Researcher: The target is a bacterial RidA family protein: MSRTRCVSVSSNLGTVLASAHLTFDDVVKCNVFLVDMADFPALNEVYASHFREPFPARTTIGVASLPLGARVEIEMVAIAPSN

The starting design is an antibody Fv, numbered sequentially along each chain: VH: QVQLQQSGAELVKPGASVKLSCKASGYTYPRYRIYWVKQRPGQGLEWIGEIFISAGVKNFNEKFKSKATLTVDKSSSTAYMQLSSLTSEDSAVYYCTRNQGLAYWGQGTLVTVSA VL: DIQMTQSPASLSVSVGETVTITCRASENIYNYLAWYQQKQGKSPQLLVYAASYLADGVPSRFSGSGSGTQYSLKINSLQSEDFGSYYCQHSFKRSVTFGGGTKLEIK

How does it sit on the target?

Modeller: It has no reliable placement. Every structure and binding outcome here is a computed prediction, not an experimental measurement.

Researcher: How is binding affected by heavy-chain Glu50Asp with light-chain Tyr53Phe?

Modeller: Predicted binding hardly changes, so the parent sequence, our best design so far, stays. Asp50 forms a salt bridge with target Arg52, and Phe53 rests against target Ala18 and Ser19. These plausible contacts bring no evident advantage.

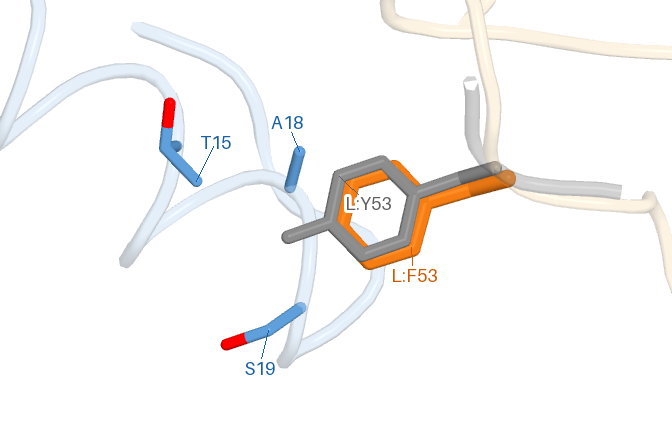
Light-chain Tyr53Phe, with the old side chain gray, the new one orange, and target Thr15, Ala18 and Ser19 blue. These views use one predicted model apiece and draw its polar contacts as dashes; a bond that most other predictions lack is treated as absent in the text.

Researcher: How does a candidate with heavy-chain Tyr29Trp and Arg33Tyr plus light-chain Ser95Asn fare against the parent sequence?

Modeller: It fares worse in the prediction and is dropped. Neither design settles into a dependable pose, so contacts cannot explain the decline.

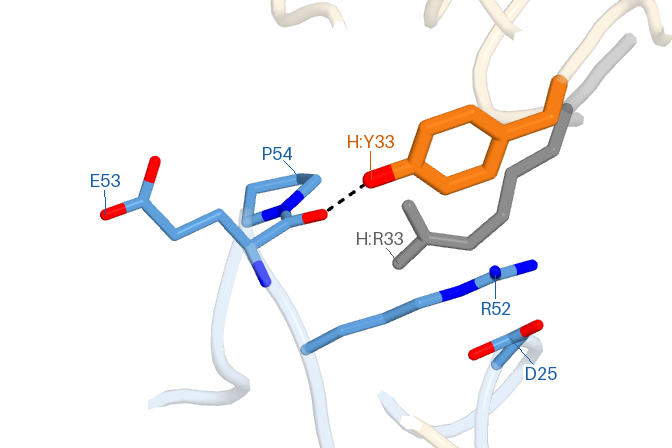
Heavy-chain Arg33Tyr, with target Asp25, Arg52, Glu53 and Pro54.

Researcher: How do heavy-chain Tyr29Phe and light-chain Tyr53Phe alter recognition of the target?

Modeller: Predicted recognition worsens, and the parent sequence stays. Each substitution removes a hydroxyl while keeping the ring, but the placement remains too uncertain to say why that hurts.

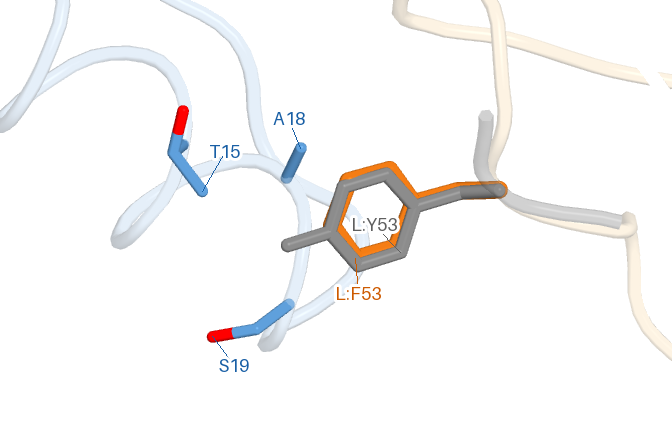
Light-chain Tyr53Phe, with target Thr15, Ala18 and Ser19.

Researcher: Is heavy-chain Gln100Arg with light-chain Tyr32Glu and Tyr53Phe worse at binding than the parent sequence?

Modeller: No, it is predicted to be far better, and becomes the parent sequence. A defined pose emerges. Arg100, in CDR-H3, lies against target Pro81. Glu32, in CDR-L1, meets target Phe24 and hydrogen-bonds to target His50, a suitable partner for a carboxylate. Phe53, in CDR-L2, covers the target's helical Thr15, Ala18 and Ser19. No substitution earns the credit alone, though Tyr53Phe brings no gain in its earlier combinations, suggesting that one or both of the others matter.

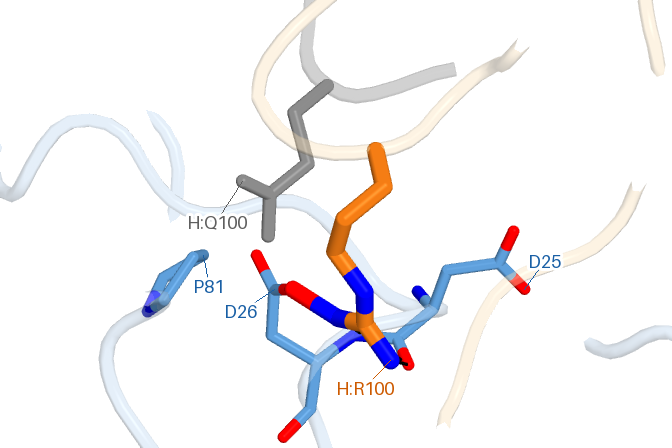
Heavy-chain Gln100Arg, with target Asp25, Asp26 and Pro81.

Researcher: How is binding affected by heavy-chain Tyr35Trp with light-chain Ser91Arg?

Modeller: Positively, in the prediction, and both carry forward. In CDR-L3, Ser91 has a backbone hydrogen bond with target Arg52, whereas Arg91 reaches target Asp25 and forms a salt bridge. In CDR-H1, Trp35 only grazes target Arg52, against which Tyr35 packs.

Heavy-chain Asn59 gains a hydrogen bond to the backbone of target Glu53. Meanwhile, target Arg52 loses packing from heavy-chain Arg33 and backbone hydrogen bonds with light-chain Arg94 and Ser95, and has Arg91's like charge nearby. The salt bridge may outweigh these costs, but its effect is not isolated.

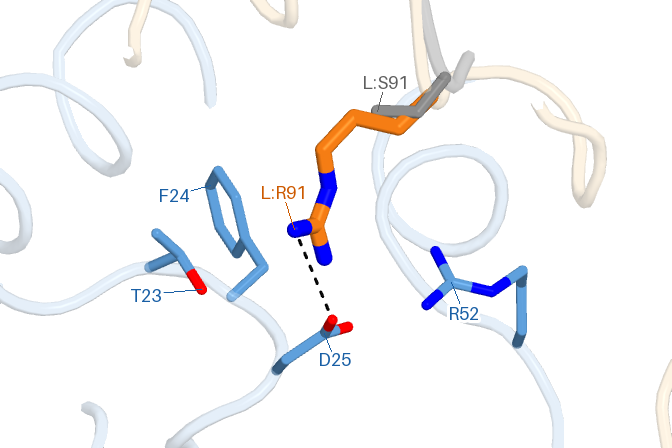
Light-chain Ser91Arg, with target Thr23, Phe24, Asp25 and Arg52.

Researcher: Briefly, how does heavy-chain Val57Arg with light-chain Lys93Leu fare?

Modeller: Its computed binding is worse, so neither is kept. Val57, in CDR-H2, lies against target Glu53 and Pro54; arginine retains the proline contact and forms a salt bridge with the glutamate. Leu93 preserves the backbone hydrogen bond with target Ser49. Light-chain Arg91 gains a hydrogen bond to target Thr23 but loses packing against target Asp25, which may contribute. An added salt bridge does not guarantee a gain.

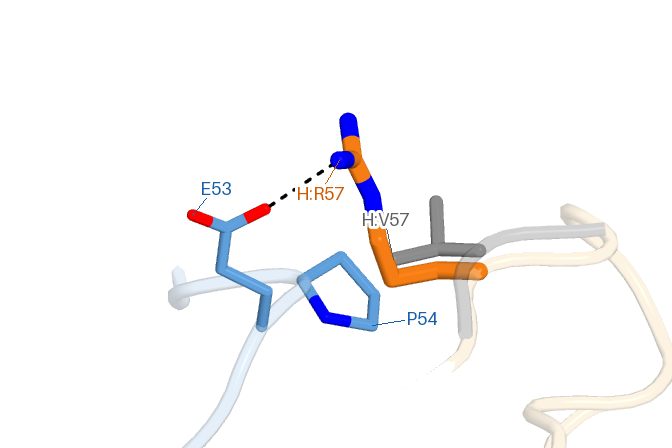
Heavy-chain Val57Arg, with target Glu53 and Pro54.

Researcher: How does light-chain Tyr30Val alter recognition?

Modeller: Modelled recognition improves, giving a new parent sequence. This CDR-L1 tyrosine contacts target Val46 and His50. Valine keeps His50 and trades Val46 for target Val7 and Ser11, while neighbouring light-chain Asn31 gains a hydrogen bond to that serine. The compact hydrophobic side chain probably lets the loop fit more closely against the helix.

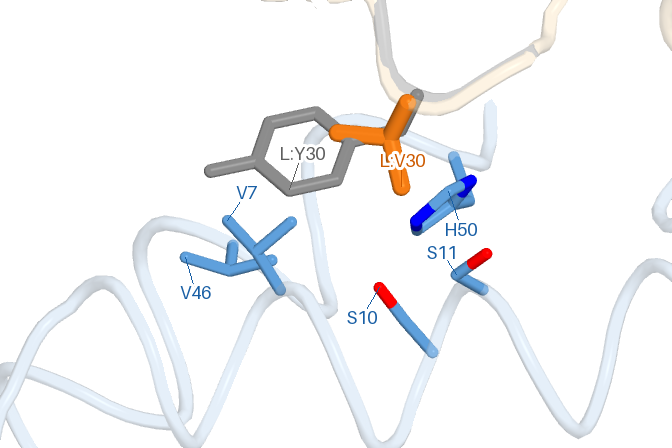
Light-chain Tyr30Val, with target Val7, Ser10, Ser11, Val46 and His50.

Researcher: Is the heavy-chain Tyr29Thr candidate worse at binding?

Modeller: No, the predictions are comparable, and the parent sequence stays. Tyr29, in CDR-H1, only brushes target Ile79 and Pro81, and threonine is similarly marginal at target Ser82. The ring seems to contribute little at this edge.

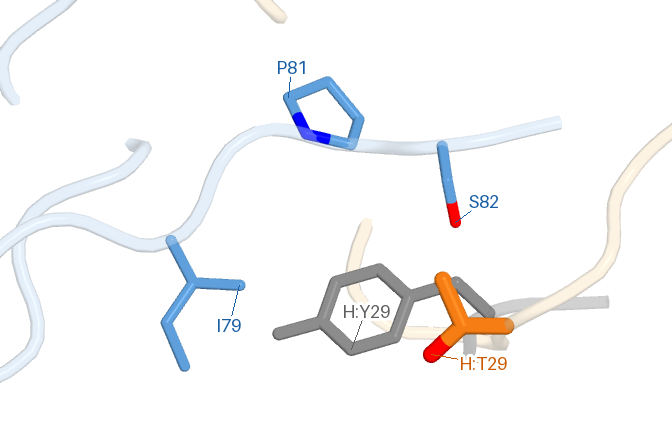
Heavy-chain Tyr29Thr, with target Ile79, Pro81 and Ser82.

Researcher: How is binding affected by heavy-chain Lys58Thr with light-chain Arg94Gln?

Modeller: It isn't, really, according to the prediction, so neither is adopted. Position 58 has no consistent target contact either way. Arg94, in CDR-L3, leans on target Phe55; glutamine instead meets target Arg52 and hydrogen-bonds to the backbone of target Ala48 and Phe51. Light-chain Lys93 also comes near the like charge of target Arg3. Gains and losses may balance.

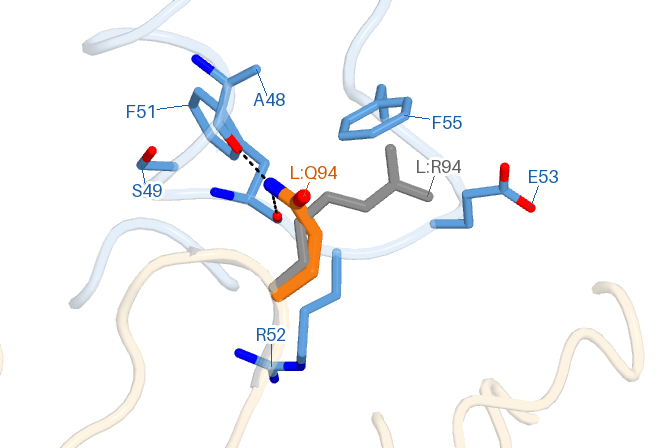
Light-chain Arg94Gln, with target Ala48, Phe51, Arg52 and Phe55.

Researcher: How does light-chain Tyr49Asn fare against the parent sequence?

Modeller: It is predicted to fare worse, so tyrosine stays. Although a framework residue, Tyr49 packs against target Ala18 and hydrogen-bonds to its backbone and to target His21. Asparagine merely skims target Leu22 and Thr23, apparently too short to replace the ring and its hydroxyl. New packing between heavy-chain Arg100 and target Asp26 does not make up the difference.

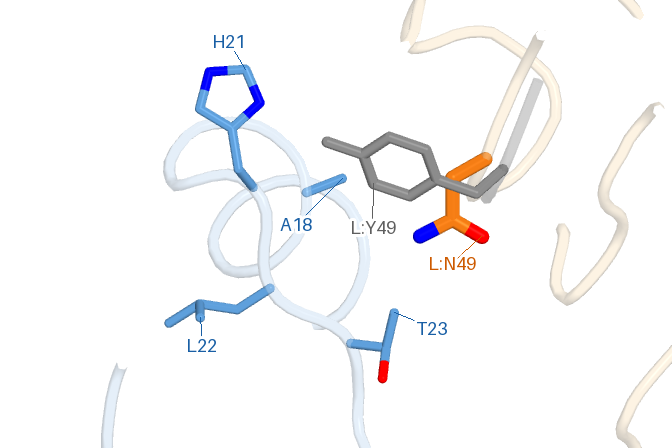
Light-chain Tyr49Asn, with target Ala18, His21, Leu22 and Thr23.

Researcher: How do heavy-chain Phe52Leu and Gly101Thr alter recognition?

Modeller: Predicted recognition is essentially unchanged, and neither carries forward. Leu52, like the phenylalanine, offers a hydrophobic surface to target Pro54. In CDR-H3, Gly101 scarcely reaches target His21, whereas threonine hydrogen-bonds to its backbone and packs against it and target Leu22. The contacts do not explain why this brings no gain.

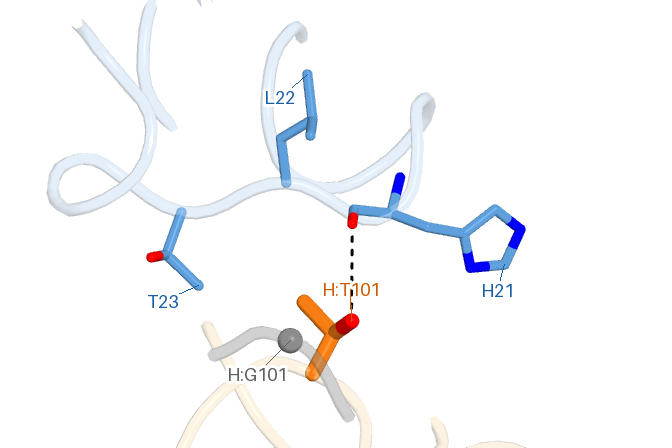
Heavy-chain Gly101Thr, with target His21, Leu22 and Thr23.

Researcher: Is a candidate with heavy-chain Ile53Val and Ala55Gln plus light-chain Arg94Gln worse at binding?

Modeller: No, its expected binding is comparable, and the parent sequence stands. In CDR-H2, neither residue at 53 steadily engages the target, while Gln55 adds contact with target Pro54. Gln94 again exchanges target Phe55 for Arg52 and the backbone of Ala48 and Phe51, which suggests a roughly even trade.

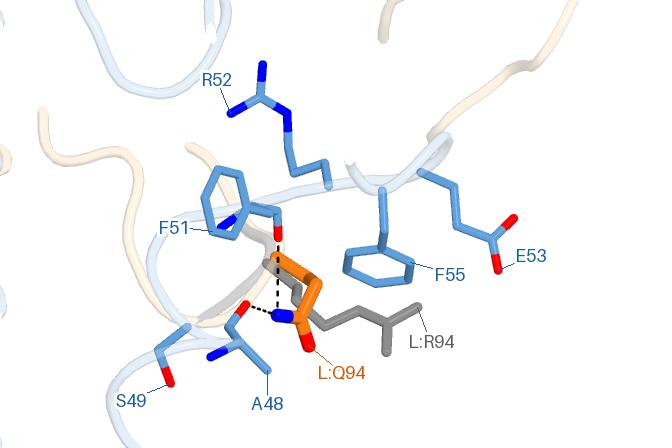
Light-chain Arg94Gln, with target Ala48, Phe51, Arg52 and Phe55.

Researcher: How is binding affected by heavy-chain Arg31Leu with light-chain Val30Thr and Arg94Tyr?

Modeller: Negatively, as modelled, and the candidate is set aside. Heavy-chain position 31 shifts a faint contact from target Val28 to Ile79. Tyr94 keeps target Phe55 and adds Ala48 and Ser49. Thr30 retains target Val7 but loses Ser11 and His50, and light-chain Asn31 loses its hydrogen bond to that serine. Replacing a valine methyl with a hydroxyl may spoil the fit, though the other substitutions could share the blame.

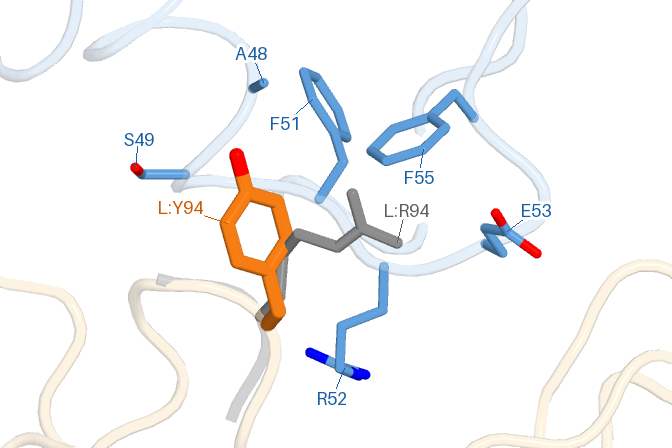
Light-chain Arg94Tyr, with target Ala48, Ser49 and Phe55.

Researcher: How does the candidate with light-chain Asn28Tyr and Arg91Ser fare?

Modeller: Far worse in predicted binding, so both are discarded. Asn28 only grazes target Val7, and tyrosine finds no lasting contact. Ser91 gives up the packing and salt bridge with target Asp25, leaving faint contact with target Ser49 and Arg52. Losing arginine is the likelier cause, consistent with the gain when it enters, although both comparisons include another substitution.

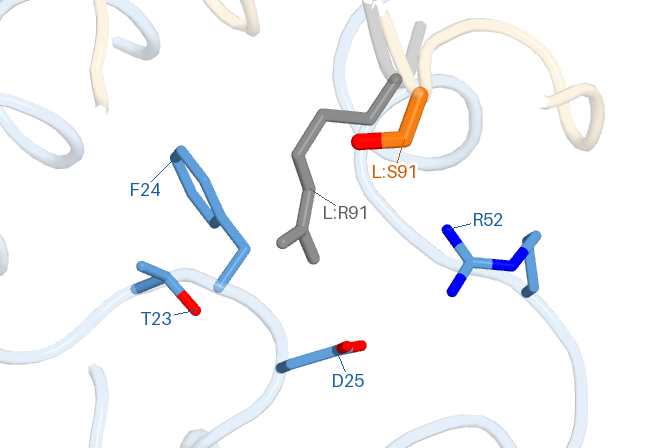
Light-chain Arg91Ser, with target Thr23, Phe24, Asp25 and Arg52.

Researcher: How do heavy-chain Tyr29Asn and light-chain Tyr49Ser alter recognition?

Modeller: Computed recognition worsens, and the parent sequence stays. Position 29 remains peripheral, now near target Ile79 and Ser82. Ser49 loses the hydrogen bonds to target Ala18 and His21 and hardly reaches the alanine. Given the earlier single substitutions at these positions, losing Tyr49 probably does the damage.

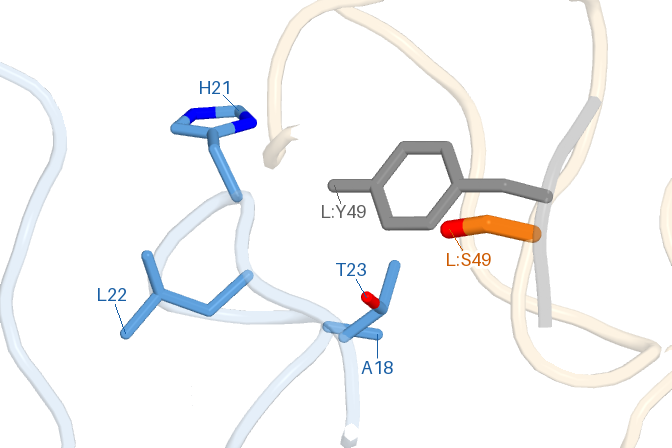
Light-chain Tyr49Ser, with target Ala18, His21, Leu22 and Thr23.

Researcher: Which design is best overall?

Modeller: The one carrying heavy-chain Tyr35Trp and Gln100Arg with light-chain Tyr30Val, Tyr32Glu, Tyr53Phe and Ser91Arg. It has a confidently modelled interface and is predicted to bind far better than the start.

Its sequence is: VH: QVQLQQSGAELVKPGASVKLSCKASGYTYPRYRIWWVKQRPGQGLEWIGEIFISAGVKNFNEKFKSKATLTVDKSSSTAYMQLSSLTSEDSAVYYCTRNRGLAYWGQGTLVTVSA VL: DIQMTQSPASLSVSVGETVTITCRASENIVNELAWYQQKQGKSPQLLVYAASFLADGVPSRFSGSGSGTQYSLKINSLQSEDFGSYYCQHRFKRSVTFGGGTKLEIK

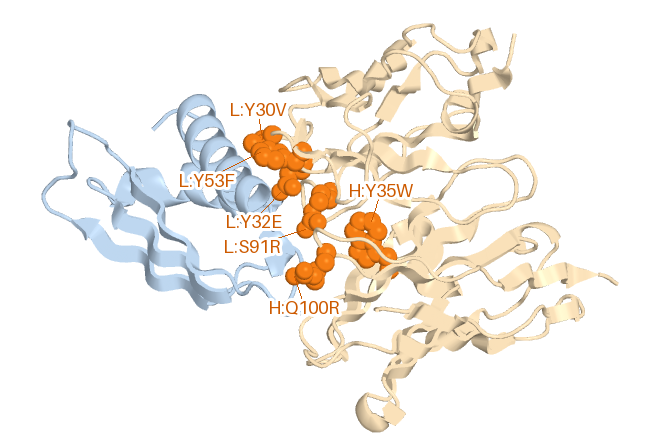
The whole final complex, with the target pale blue, the binder pale orange, and side chains that differ from the start as orange spheres.

Researcher: What does this target want from a binder?

Modeller: On the light chain, the predictions favor a compact hydrophobic valine at 30 against target Val7, Ser11 and His50, and a tyrosine at 49 reaching target Ala18 and His21. Single substitutions support both. Combined substitutions point to a long, positive side chain at 91 for target Asp25, a hydrogen-bonding glutamate at 32 for target His50, and an aromatic ring at 53 over the target helix at Ala18.

On the heavy chain, the favored model pairs complementary charges: Arg33 with target Asp25, Glu50 with target Arg52, and Arg100 with target Asp26. Hydrophobic residues at heavy-chain 52 and 57 cover target Pro54, while heavy-chain Asn59 hydrogen-bonds to the adjacent target backbone.

The predictions argue against shortening light-chain 49 or 91, placing a bulky ring at light-chain 30 and, less certainly, using a polar residue there or arginine at heavy-chain 57. They favor preserving this fit over simply adding contacts, which often leaves predicted binding no better.